The target is a CENP-V/GFA domain-containing protein from Alphaproteobacteria.

Target sequence: MTRVFSGSCHCGSLGVRLRTTLAPSEFVPRRDSCGFCLRHAARVISDPKGWLEIAAPREATPYRFGMGITDFHLCPRCGCFVAASWIDGDHLFGVVNVNALDERDAFSAAPVITDFDAETRAEREGRRRRGWTPGRLAR

Starting nanobody, numbered sequentially along its chain: QLQLVESGGGLVQAGGSMRLSCAASGSIIGAYMGWHRQAPGKQRELVAAIRWDEATYDDSVKGRFTISRDNTKNTVYLQMNSLKVEDTAVYYCARAFPSRGRLIYYWGQGTQVTVSS

Computed backbone of the complex, before any changes:
Amino acid sequence: MTRVFSGSCHCGSLGVRLRTTLAPSEFVPRRDSCGFCLRHAARVISDPKGWLEIAAPREATPYRFGMGITDFHLCPRCGCFVAASWIDGDHLFGVVNVNALDERDAFSAAPVITDFDAETRAEREGRRRRGWTPGRLAR
Amino acid sequence: QLQLVESGGGLVQAGGSMRLSCAASGSIIGAYMGWHRQAPGKQRELVAAIRWDEATYDDSVKGRFTISRDNTKNTVYLQMNSLKVEDTAVYYCARAFPSRGRLIYYWGQGTQVTVSS
Repeated sequence: MTRVFSGSCHCGSLGVRLRTTLAPSEFVPRRDSCGFCLRHAARVISDPKGWLEIAAPREATPYRFGMGITDFHLCPRCGCFVAASWIDGDHLFGVVNVNALDERDAFSAAPVITDFDAETRAEREGRRRRGWTPGRLAR
Repeated sequence: QLQLVESGGGLVQAGGSMRLSCAASGSIIGAYMGWHRQAPGKQRELVAAIRWDEATYDDSVKGRFTISRDNTKNTVYLQMNSLKVEDTAVYYCARAFPSRGRLIYYWGQGTQVTVSS
């Protein structure tokens, strides 16, 4: 059964849409222990068999830090963090912040804390190919 | 603060067509957008709503009206065909905002559509 979960930042300037066969209860959200995710109280999910669309206006510039390989999609108007993405060749992979989804309260499992600071770039890229959601940036 | 400005209303004969536009002052790419209408003496009612590429319609307009949007222009449209006298109303562009299990609406000023027989 294909399910569609839609969301946005608070003001509606950014959008996200996740297609998955999983029910909300089948996700265990993650919170990276880095300072960015902690400040946002982020709860991210992904499905490597799903499809993620991130909708952003052309003038939006994602936030980058650290290795510089991750696009953090923050709304420049309202400040909400909606999704992160990584471009691998012609493919986009992403995670969605459940807090941005309309059905956010259905994702009720407590987030598990993750720490990826010790990964090399190659290890990070491999983990994301296996675990992140394929998708696209919609305009 | 988001501003919504409707245009395109006016007088049209029954059976005719008209296109309404709603220009937003900023990006609405992730927003719930819609058109509502209010006839004299009646409550404001939903006509059509759009979210991403999914449109929904009130039964009274299904097959005659089409909602669409252009995200590069931050604009929502309502194409109205086969107009009837019953379609006479002030049409309002709306942005819906989910809050605490309900929708909060931000409205434009409205545009009058009058259908004469």

All structures and outcomes described here come from computational prediction, and none has been measured.

## Trial 1: G30R

G30R, in CDR1, is predicted to diminish binding. The binder's Gly30 forms a backbone hydrogen bond with target Gly12, whereas the variant cannot be placed reliably on the target. Arginine is probably too large for so close an approach.

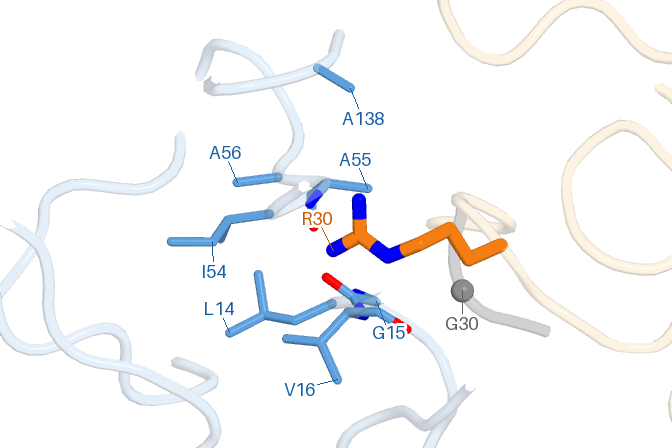
G30R laid onto the parent's pose, with the old residue gray, the new side chain orange, and target residues including Leu14, Gly15 and Val16 blue. Each close-up shows one of several predicted models, with close polar atoms joined by dashes; the text goes by what most predictions agree on, which may be fewer bonds.

## Trial 2: W52F and S99E

With W52F in CDR2 and S99E in CDR3, predicted affinity rises, and the variant becomes the parent. Trp52 lies against target Gly15, Val16, Arg17, Glu53 and Ala55; the smaller phenylalanine keeps only Gly15 and Arg17. Glu99 hydrogen-bonds to target His10, where serine had no stable partner, and binder Arg51 gains a bond to target Ser8. The polar gains may outweigh the lost packing, but neither substitution can be credited alone.

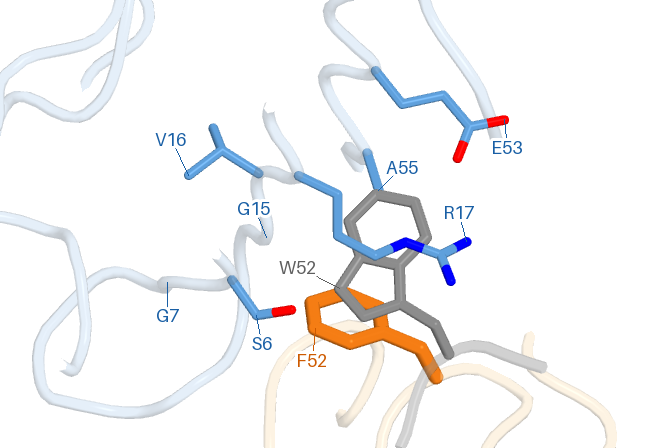
W52F beside target Gly15, Val16 and Arg17.

## Trial 3: G26H

G26H, in CDR1, leaves predicted binding essentially unchanged. Glycine only grazes target Arg77, while histidine rests against it and forms a hydrogen bond. Loss of the backbone bond between binder Ala31 and target Gly12 may offset this, and the parent is retained.

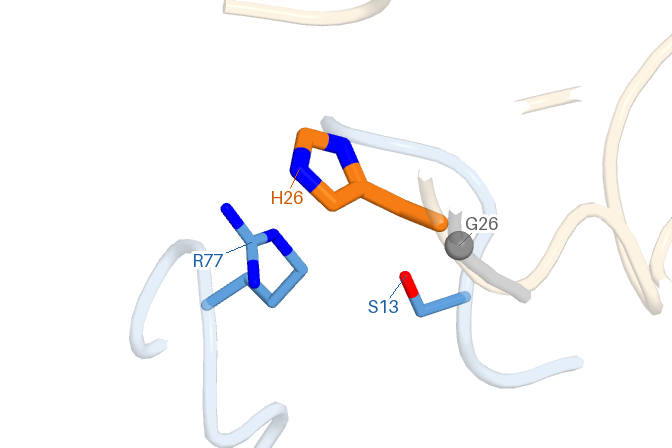
G26H near target Ser13 and Arg77.

## Trial 4: G26H and D53E

Pairing G26H with D53E in CDR2 is also neutral in silico and is not adopted. His26 again engages target Arg77, and Glu53 preserves the aspartate's salt bridge to target Arg17. That pairing of charges appears to tolerate a longer side chain.

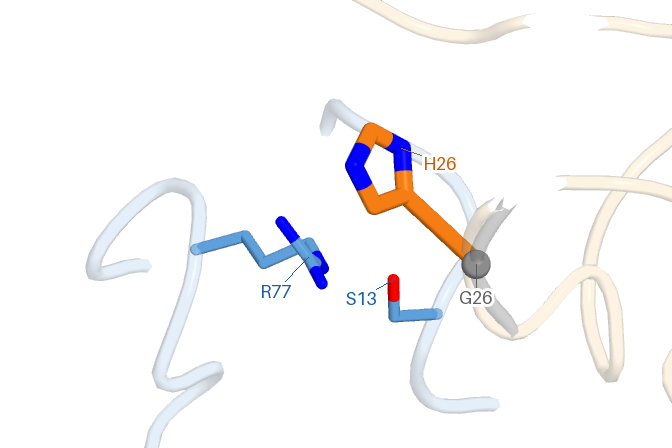
G26H in the double variant, with target Ser13 and Arg77.

## Trial 5: R102K

Predicted affinity holds steady with R102K in the binder's CDR3, so the parent stands. Neither arginine nor lysine makes lasting contact with the target, and the positive charge is conserved.

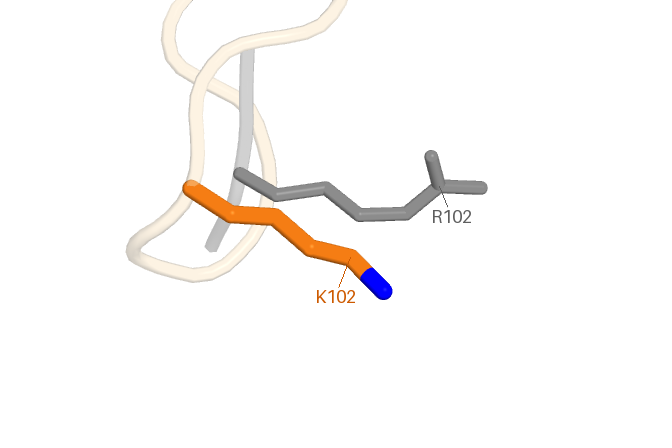
R102K, with no target residue near enough to draw.

## Trial 6: I29F, A31Q and E99Q

Together, I29F, A31Q and E99Q cause a large predicted loss. In the parent, Ile29 fits against target Ala55, Ala56 and Pro57, while Ala31 and Glu99 hydrogen-bond to target Gly12 and His10, respectively. No reliable complex emerges for the variant. Added bulk in CDR1 is a plausible cause, though inseparable from the charge removed in CDR3.

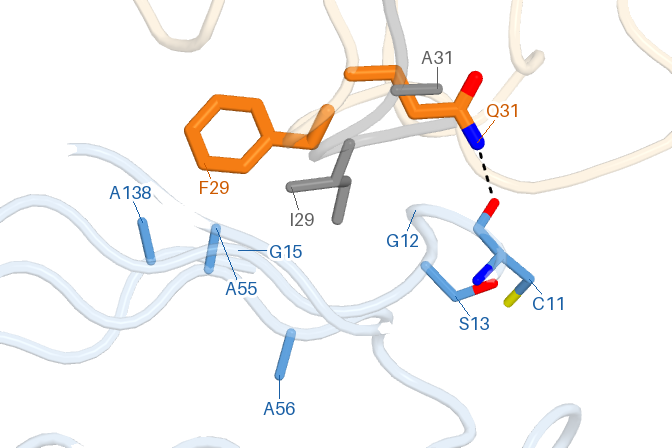
I29F and A31Q near target Gly12, Ala55 and Ala56.

## Trial 7: G30W

G30W underperforms the parent by a wide margin in silico. Its binding mode is uncertain, but an indole ring seems unlikely to fit where the binder's backbone meets target Gly12.

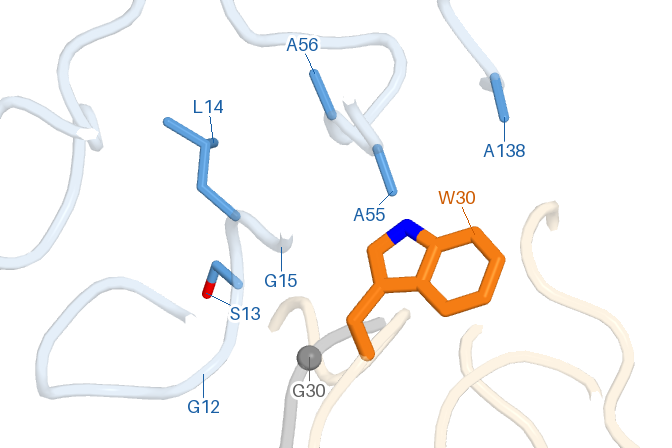
G30W among target Gly12, Ser13, Leu14 and Gly15.

## Trial 8: G30L

Predicted affinity falls steeply with G30L. The parent's backbone pairing with target Gly12 again gives way to an ill-defined complex. Since charged, aromatic and aliphatic replacements have all fared poorly, their size is the likely common problem.

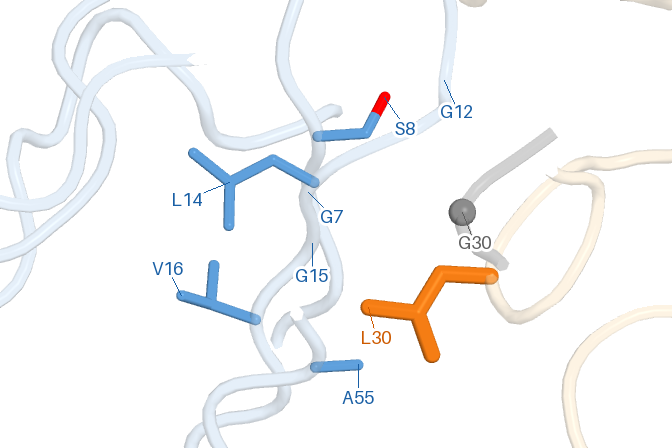
G30L near target Ser8, Gly12 and Leu14.

## Trial 9: I29L and R51K

I29L in CDR1 and R51K in CDR2 together match the parent in silico and are not carried forward. Leu29 keeps the nonpolar contact with target Ala55, Ala56 and Pro57 and also reaches Arg139. Lys51 retains the salt bridge to target Asp102 but lacks arginine's bond to Ser8, and binder Tyr32 loses its bond to Asp102. Preserving shape and charge appears sufficient here.

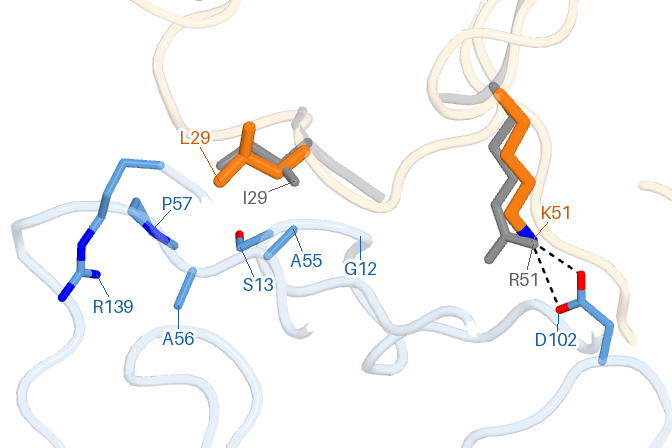
I29L and R51K with target Ala55, Pro57, Asp102 and Arg139.

## Trial 10: I29W and A31Q

The combination of I29W and A31Q is predicted to diminish binding greatly. The parent's Ile29 and Ala31 sit against target Ala55 to Pro57 and Gly12, respectively, and their larger replacements yield no dependable arrangement. Glu99 is untouched this time, so CDR1 changes suffice for the loss, although either could be responsible.

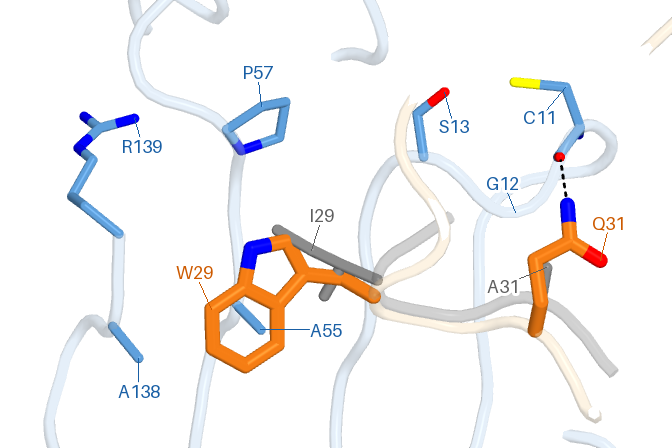
I29W and A31Q beside target Gly12, Ala55 and Pro57.

## Trial 11: F52P

A large predicted loss follows F52P. The parent's Phe52 covers Gly15 and Arg17 on a target strand, whereas the variant has no well-defined placement. Proline removes the aromatic surface and restricts the backbone, which may also distort CDR2.

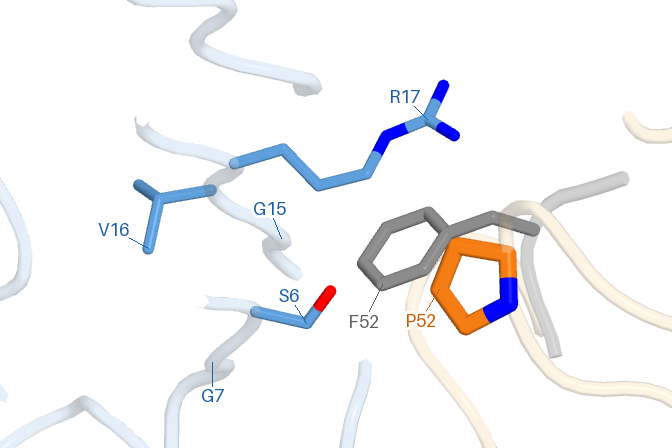
F52P laid onto the parent's pose, near target Gly15, Val16 and Arg17.

## Trial 12: G30F, R95H and E99L

The variant carrying G30F, R95H and E99L underperforms severely in silico. The replaced residues hydrogen-bond to target Gly12, Cys11 and His10, respectively, and the new contacts cannot be assigned with confidence. Earlier trials make bulk at binder position 30 a suspect, but the CDR3 substitutions may contribute.

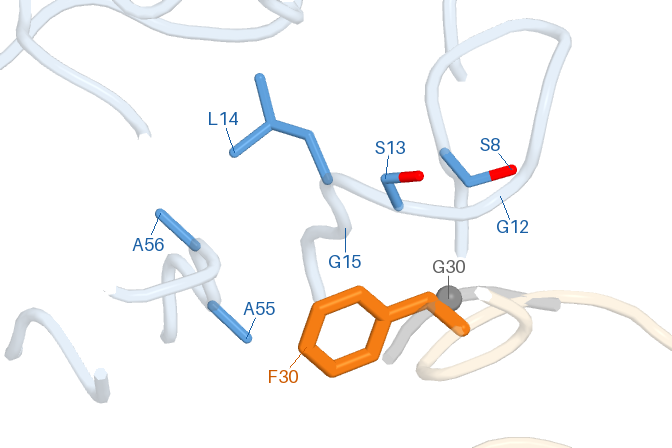
G30F near target Gly12, Leu14 and Gly15.

## Trial 13: S27R and R95S

With S27R and R95S, predicted affinity falls sharply. The parent's Ser27 nestles against target Ser13 and Pro57 and bonds to the Ser13 backbone, while its Arg95 bonds to the backbone of target Cys11. The variant's orientation is unresolved; arginine may crowd the first site, and serine may be too short for the second.

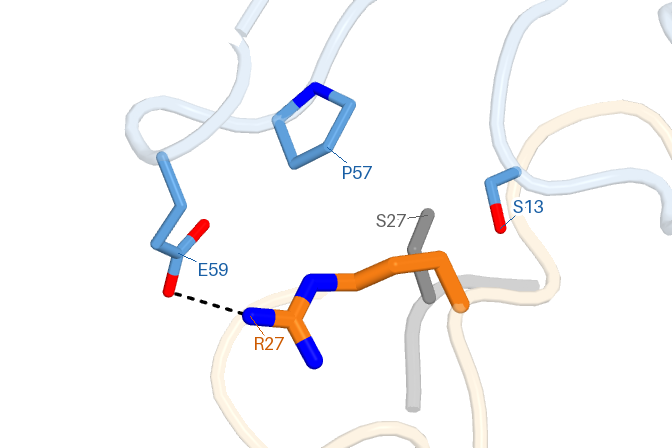
S27R with target Ser13, Pro57 and Glu59.

## Trial 14: G26H, T56K and F97I

G26H, T56K and F97I jointly give a predicted gain, and all enter the parent. His26 engages target Arg77 as before, and binder position 56 in CDR2 has no persistent contact with either side chain. In CDR3, Phe97 touches target His10 and Cys11, while Ile97 keeps Cys11 in this comparison. G26H alone was neutral, suggesting a role for the other substitutions, but the contacts do not explain the gain.

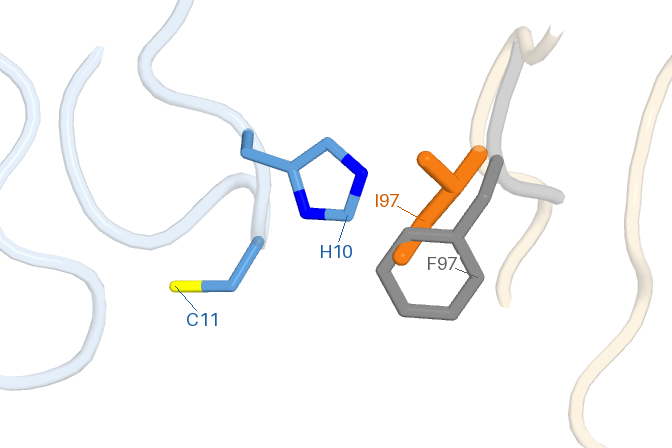
F97I beside target His10 and Cys11.

## Trial 15: G30A

G30A is predicted to boost binding and is carried forward. Alanine preserves the backbone bond to target Gly12 and adds packing against that residue. Binder Arg95 gains a hydrogen bond to target Ser13, although the backbones of binder Ser27 and Ile29 lose bonds to the same loop and Phe52 leaves target Gly15. A methyl group apparently fills a space too small for the larger side chains tried.

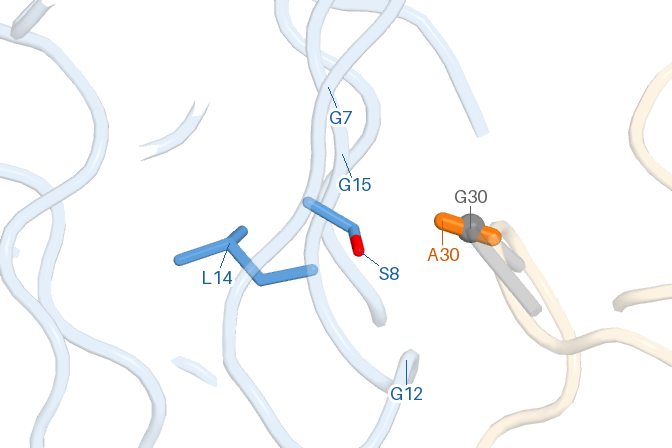
G30A among target Ser8, Gly12, Leu14 and Gly15.

## Trial 16: H26G, I97L and L103K

The set H26G, I97L and L103K underperforms the parent in silico. Reverting to glycine gives up the hydrogen bond and most contact with target Arg77. Ile97 touches target His10 and Cys11 in the current parent, but leucine reaches only His10, and binder Arg95 loses its bond to target Ser13. Binder position 103 has no stable partner either way, so the other substitutions seem likelier causes.

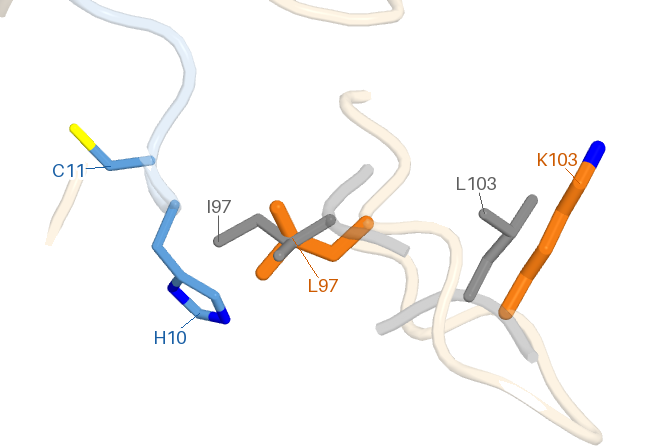
I97L and L103K, with target His10 and Cys11.

## Trial 17: E99K

E99K produces a large predicted loss. Glutamate hydrogen-bonds to target His10, whereas lysine finds no lasting partner. Binder Ala31, Arg95 and Ile97 also lose contacts with target Gly12, Ser13 and His10, respectively, suggesting that the charge reversal loosens the fit along this whole loop.

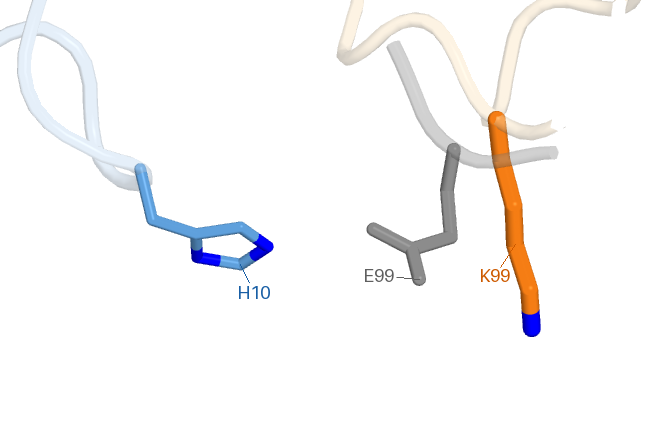
E99K near target His10.

## What the predictions favor

The best design carries G26H, G30A, W52F, T56K, F97I and S99E. It far outperforms the starting nanobody in silico, and its interface is modelled with moderate confidence.

Final sequence: QLQLVESGGGLVQAGGSMRLSCAASHSIIAAYMGWHRQAPGKQRELVAAIRFDEAKYDDSVKGRFTISRDNTKNTVYLQMNSLKVEDTAVYYCARAIPERGRLIYYWGQGTQVTVSS

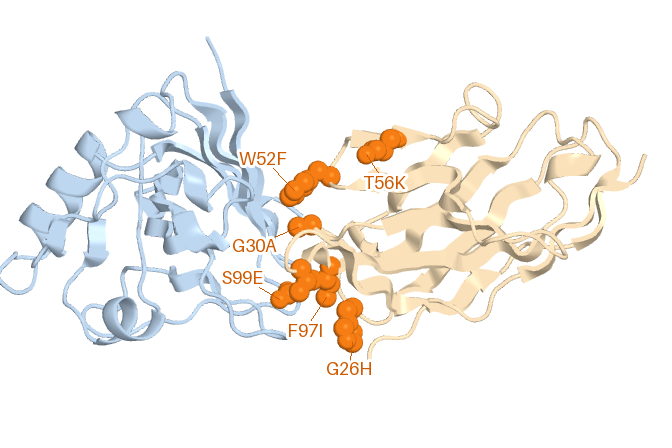
The final complex, with the target pale blue, the binder pale orange and side chains that differ from the start as orange spheres.

The predictions favor a close fit around the target loop from His10 to Ser13. In the binder's CDR1, this means small residues against target Gly12, with alanine best among those tried at position 30 and retained at 31, and Ser27 bonding to target Ser13. In CDR3, the favored combination is Arg95 as a hydrogen-bond donor, Ile97 for packing and an acidic Glu99 facing target His10.

Around this core, the modelled interface suits isoleucine or leucine at binder position 29 against target Ala55 to Pro57, a basic residue at 51 opposite target Asp102, and an aromatic ring at 52 and an acid at 53 beside target Arg17. Binder His26 reaches target Arg77 but brings no predicted gain alone.

The clearest things to avoid in the binder are large side chains at 30, proline at 52 and lysine at 99. The predictions also disfavor added bulk at 27, 29 or 31 and replacement of Arg95, although that evidence comes only from combined substitutions.